Mutating a nanobody against the copper chaperone PCu(A)C

The starting design is a 118-residue nanobody set against a methionine-rich surface of the copper chaperone PCu(A)C from Thiothrix lacustris. All structures and binding changes described here are computed, not measured.

Target sequence: MGNVNADETKPASTAADSITIETPEVRSTPPGQMVSGAFMTLKNTSATDIELIAAQSDIAKVTEIHESGMKDGMMFMNKVEKISVPANSATELKPGSFHIMLIDLKNPLTSGEKASITLTFADNSQKTVEAAVVDVSK

Starting design: QVQLQESGGGLVQAGGSLRLSCAASGSSFRIIARGWYRQAPGKEREFVAAIFFDGNIMYADSVKGRFTISRDNAKNTVYLQMNSLKPEDTAVYYCAVIVYRRRIYLYWGQGTQVTVSS

A model of the two together, with the target as the first chain:
Amino acid sequence: MGNVNADETKPASTAADSITIETPEVRSTPPGQMVSGAFMTLKNTSATDIELIAAQSDIAKVTEIHESGMKDGMMFMNKVEKISVPANSATELKPGSFHIMLIDLKNPLTSGEKASITLTFADNSQKTVEAAVVDVSK
Amino acid sequence: QVQLQESGGGLVQAGGSLRLSCAASGSSFRIIARGWYRQAPGKEREFVAAIFFDGNIMYADSVKGRFTISRDNAKNTVYLQMNSLKPEDTAVYYCAVIVYRRRIYLYWGQGTQVTVSS
């Protein structure tokens, strides 16, 4: 490649390149609580299904991807291995559904702070976003 | 490790109200959900309401609009406000908490009787 047109034939996009992260938020913590959650919308602009397989953050000792809800009349919350974001679609990480769980927080989380969340996709590409810490309404 | 104590049950006429309280003692820093279940004689225990660490609230369909769950984190306490009570709400009401420590653990209180007379 030795010309201007070489830039128009760039390498295949990674999963991270195809994911737009919208409204990334982390919940503030009430007194004594050492867990919290990160929530966001993952928008996939590619023609290929994308899988989120991990998340990390320096504000917690352990970060996992979880699903919560109700099954057979019982509340549940389970670690999952992956969260799918279908081609040309979006997946919400929201309360009562898929979310990023922050476990053994290093410090209390106060509204107005920011937290860095790094997402890892199945092709091992990564994307880091800054999430706003927002209040829990109760 | 977590101990739960319910209070506020009793006998009430249909249409009346009761407020249940559940105080937790012991370590609460990994409680991810607090809730209420109930069990009527001869029936299986059923879900009533829950409030999660992030403020998300769930209700059983049979109690929506009549029951309200709330919490006071400073007192480590969850409440259930029960309005417009019906005889079919008669049950032992159990406080429950979910604790996450590498996996979930569910802890139960001893229960408090609610009796709704017609």

Residues are numbered sequentially along each chain, not by an antibody scheme. The binder's framework residues Y37, F47 and W108 lie against a patch formed by target M70, M74 and M75. In CDR2, binder F53 rests on the target's strands around G37 and M101. In CDR1, binder F29 makes a backbone hydrogen bond with target M34, and binder R30 forms a salt bridge with target D104. CDR3 reaches target E64, H66, M75, M77 and I103.

Each variant is made from, and compared with, the best design so far, called the reference. At first this is the starting design.

Variant 1. The predicted consequence of D54I is weakened binding. In CDR2, the aspartate lies against target F39 and P95. Isoleucine keeps both contacts, reaches target H99 and adds a backbone hydrogen bond to target R27, so the contacts alone do not explain the decline. Possibly a small, negatively charged side chain is more at home near that arginine. D54 stays.

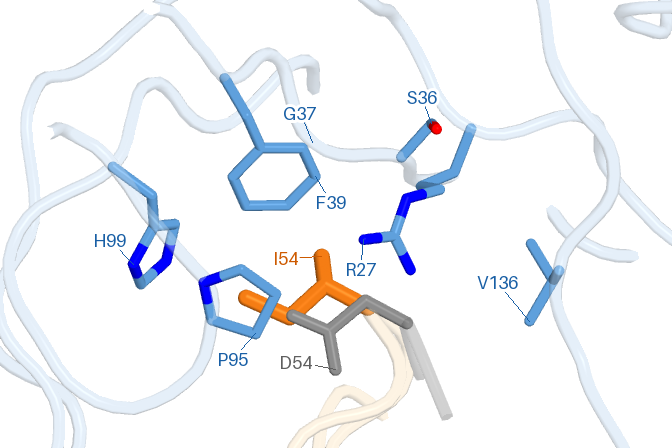
D54I near target R27, F39, P95 and H99, with the old side chain in gray, the new one in orange and target residues in blue. Dashes in these pictures mark polar contacts in a single prediction; some don't hold up in repeat predictions, and the text doesn't count them.

Variant 2. Predicted binding strength for the Y100V variant is higher than for the reference. The CDR3 tyrosine hydrogen-bonds to target E64 and touches target H66 and I103, whereas valine keeps only I103. Elsewhere, binder F52 gains target S68 and M77, binder I98 gains target F76, and binder I104 loses target M77. A compact hydrophobic residue may let the neighboring side chains settle well enough to outweigh the lost hydrogen bond. Y100V is carried forward.

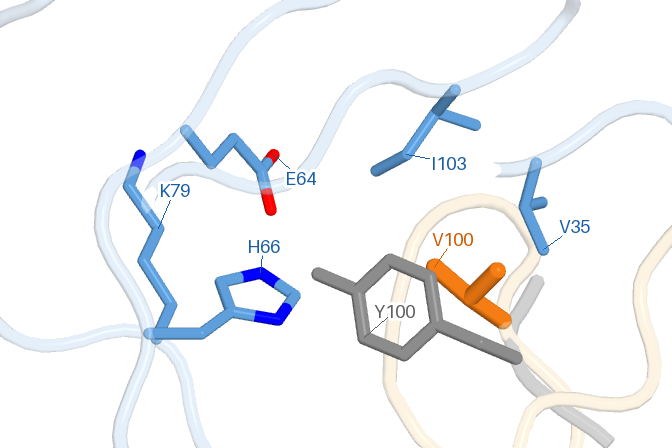
Y100V with target V35, E64, H66, K79 and I103.

Variant 3. Our model suggests that V97L greatly hinders recognition of the target. The CDR3 valine only grazes target M75, and leucine makes no lasting contact. Binder I32, F52 and F53 also lose touch with target V35, S68 and H99, respectively. Since those losses fall in other loops, the longer side chain may disturb the nanobody's own packing. V97 stays.

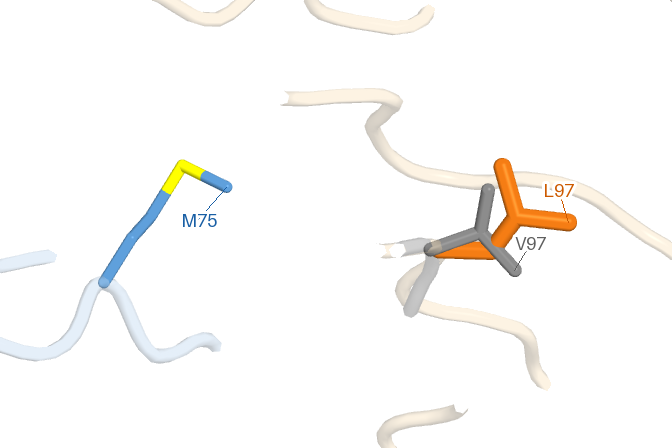
V97L with target M75.

Variant 4. In the prediction, the D54P variant looks like a far worse binder than the reference. Proline keeps target F39 but exchanges target P95 for R27. Binder I31 and F53 pick up target Q33, while binder A50, F52 and F53 lose target M75, M77 and G37, respectively. Proline restricts the backbone and has no amide hydrogen, so it may distort CDR2 in addition to removing the charge, as isoleucine does. The aspartate is retained.

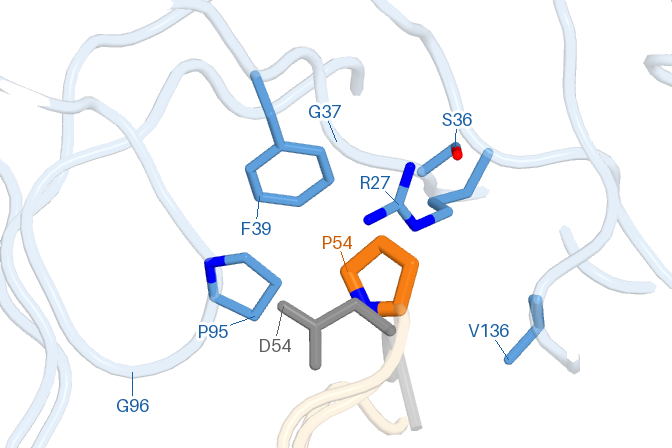
D54P with target residues including R27, G37, F39 and P95.

Variant 5. Here is what M58Q does to this binder: it leaves predicted affinity about unchanged. The CDR2 methionine covers target G69 and M70, and glutamine holds only M70. Binder F52 gains target G69 and M75 while releasing M77, which may compensate. A polar side chain of similar length seems acceptable here, but the reference stays as it is.

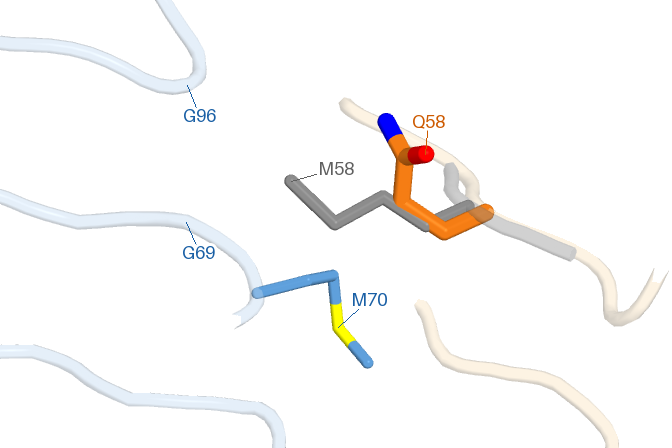
M58Q with target G69, M70 and G96.

Variant 6. Bearing the I31R mutation, the binder is expected to bind the target much less strongly. Both side chains at this CDR1 position merely brush target V35. Farther away, binder F52 loses target S68, and binder F53 loses target M77 and H99. Binder F47 and F52 do gain target M75, and binder D54 gains target R27. The long, charged arginine may act indirectly, by shifting how the loops sit. It is not kept.

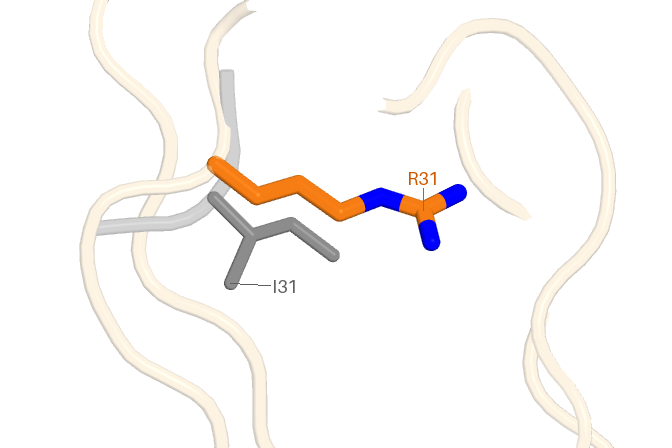
I31R, with no target residue close enough to be drawn.

Variant 7. The computed consequence of V100G is greatly weakened binding. Valine rests against target I103, and glycine, having no side chain, gives up that contact. Binder A50 also loses target M75, although binder F29 gains target G32. Taken with the tyrosine result, this suggests that the position benefits from a small side chain only while it still offers some hydrophobic surface. V100 stays.

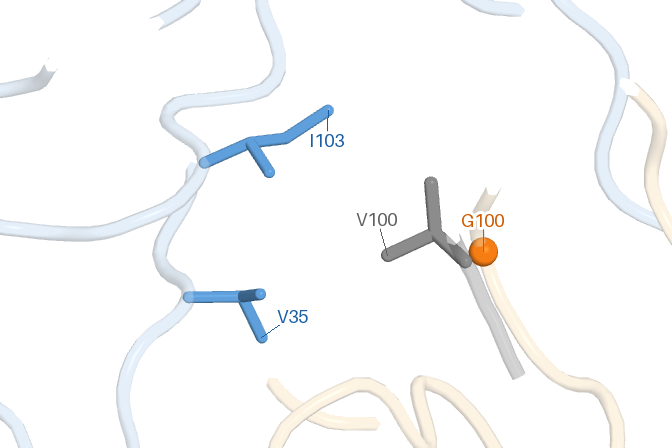
V100G with target V35 and I103.

Variant 8. Modelled binding strength for the L106I variant is far lower than for the reference. The CDR3 leucine lightly touches target M74 and M75, while isoleucine has no stable contact. Binder I98 loses target F76, and binder F52 trades target S68 for M75. The two residues are isomers, so shape is the likely cause: branching next to the backbone may fit this part of CDR3 poorly. L106 stays.

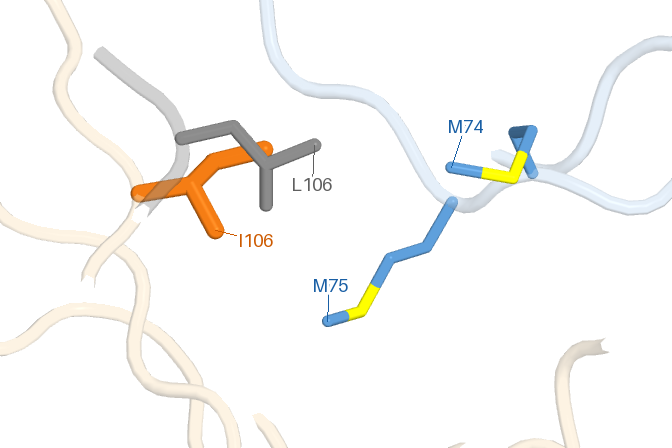
L106I with target M74 and M75.

Variant 9. Our model suggests that F29M has little effect on recognition of the target. Like phenylalanine, methionine lies against target M34 and preserves the backbone-to-backbone hydrogen bond with it. One hydrophobic side chain appears to stand in for another at this CDR1 position. The reference is unchanged.

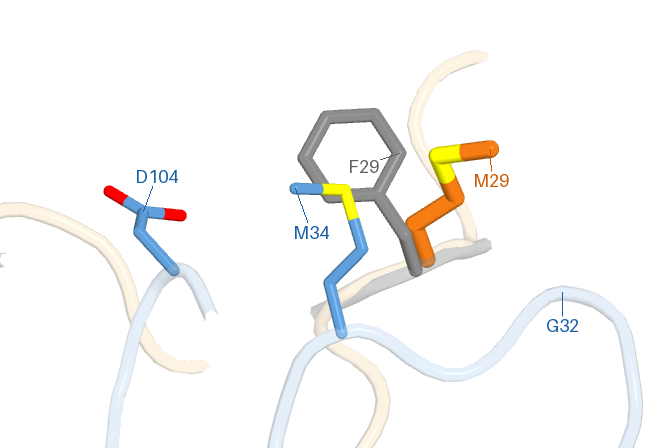
F29M with target G32, M34 and D104.

Variant 10. The M58Y variant looks, in the model, like a better binder than the reference. Tyrosine keeps the contacts with target G69 and M70. Around it, binder F47 gains target G73, and binder F52 gains target G69 and M75. Glycine leaves a strand's backbone exposed, and a flat ring may cover that surface better than flexible methionine or glutamine can. M58Y joins Y100V in the reference.

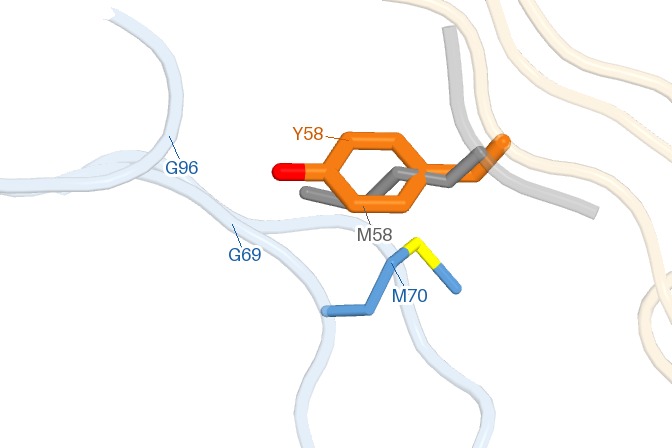
M58Y with target G69, M70 and G96.

Variant 11. What Y105P does to this binder is keep its computed affinity roughly level. Neither residue makes a lasting contact with the target. This point in CDR3 apparently accepts both the loss of an aromatic ring and a more constrained backbone. The mutation is not carried forward.

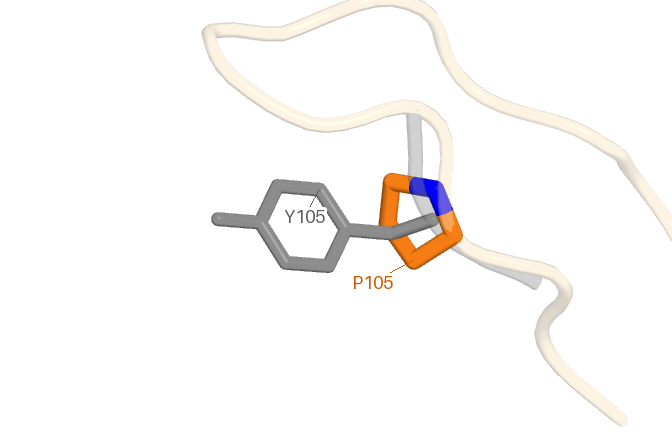
Y105P, with no target residue near enough to be shown.

Variant 12. With the F29G mutation, the binder is predicted to bind with about the same strength. Glycine loses the packing against target M34 but retains the backbone hydrogen bond to it. Since the whole side chain can go at little cost, any contribution from this position probably comes through its main chain. F29 stays.

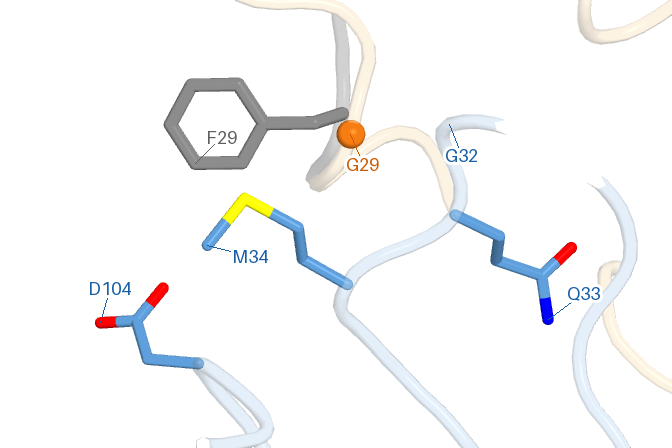
F29G with target G32, Q33, M34 and D104.

Variant 13. The expected consequence of I31V is preserved binding. Valine, like isoleucine, makes only glancing contact with target V35. Both are hydrophobic and branched next to the backbone, so valine may support CDR1 in a way that arginine cannot. The reference keeps I31.

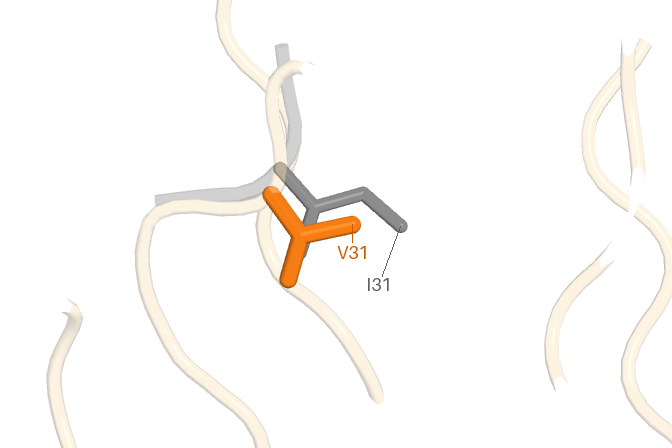
I31V, with no target residue within drawing distance.

Variant 14. Computed binding strength for the G55K variant seems level with the reference. The CDR2 glycine hardly reaches target V136, whereas lysine lies against it, presumably using the hydrocarbon part of its side chain. Meanwhile, binder I32 loses target V35. The gain and loss may cancel, or both may matter little. G55 stays.

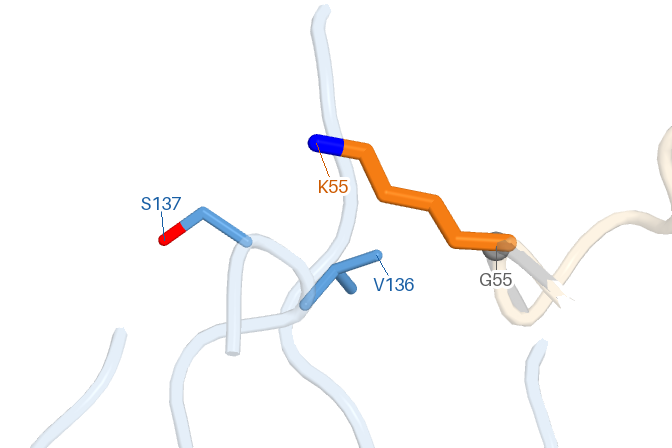
G55K with target V136 and S137.

Variant 15. Our model suggests that I98L enhances recognition of the target. This CDR3 residue touches target M75 and F76 both before and after the mutation, while binder I32 and I104 lose target V35 and M77, respectively. The contacts therefore do not explain the gain. Leucine branches farther from the backbone and may simply fit this hydrophobic patch more comfortably. I98L is carried forward.

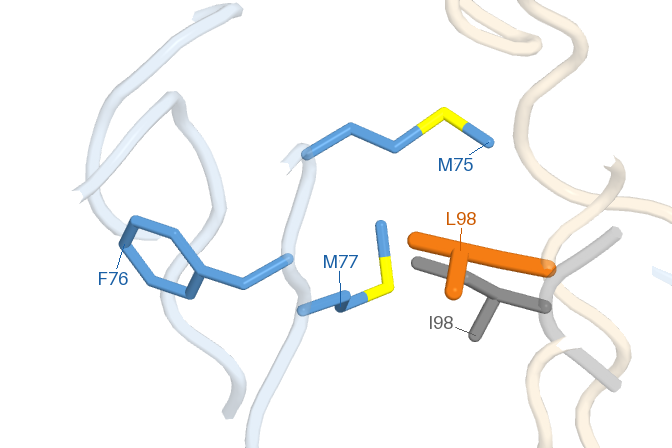
I98L with target M75, F76 and M77.

Variant 16. The F29V variant is predicted to be neither a better nor a worse binder than the reference. Valine retains both the packing and the backbone hydrogen bond with target M34, and binder N73 gains a hydrogen bond to target Q33 without evident benefit. This agrees with methionine and glycine in suggesting that the side chain matters little here. F29 stays.

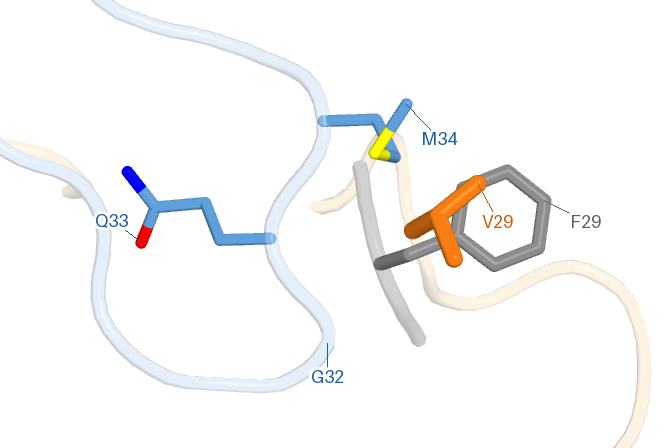
F29V with target G32, Q33 and M34.

The best design overall carries M58Y, I98L and Y100V. It is predicted to bind far better than the starting design, and its interface is modelled with confidence.

Final design: QVQLQESGGGLVQAGGSLRLSCAASGSSFRIIARGWYRQAPGKEREFVAAIFFDGNIYYADSVKGRFTISRDNAKNTVYLQMNSLKPEDTAVYYCAVLVVRRRIYLYWGQGTQVTVSS

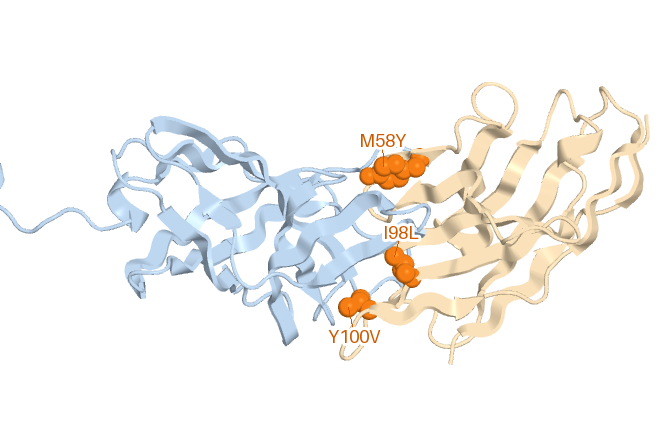
The whole final complex, with the target in pale blue, the binder in pale orange and the side chains changed by M58Y, I98L and Y100V as orange spheres.

For this target, the predictions favor well-fitted hydrophobic and aromatic side chains over its methionine-rich strands. Binder Y37, F47, A50, F52 and W108 cover the region of target M70, M74 and M75, while binder F53 spans target S36, G37, F39, M77, H99 and M101. Polar links run from binder Y37 to the backbone of target M75, and from binder R30 to target D104. None of these binder residues is mutated here, so their importance is inferred from the structure alone.

Among the binder positions tested, the predictions favor an aromatic ring at 58 over target G69 and M70, leucine at 98 against target M75 and F76, and a compact hydrophobic residue at 100 against target I103. At binder position 54, beside target F39 and P95, they prefer aspartate to either replacement. Binder position 29 accepts varied side chains, all of which keep its backbone hydrogen bond, and G55K and Y105P are tolerated.

The predictions argue against isoleucine or proline at binder position 54, glycine at 100 and arginine at 31. They also favor keeping binder V97 and L106, where even conservative mutations carry a large predicted cost although these residues scarcely touch the target.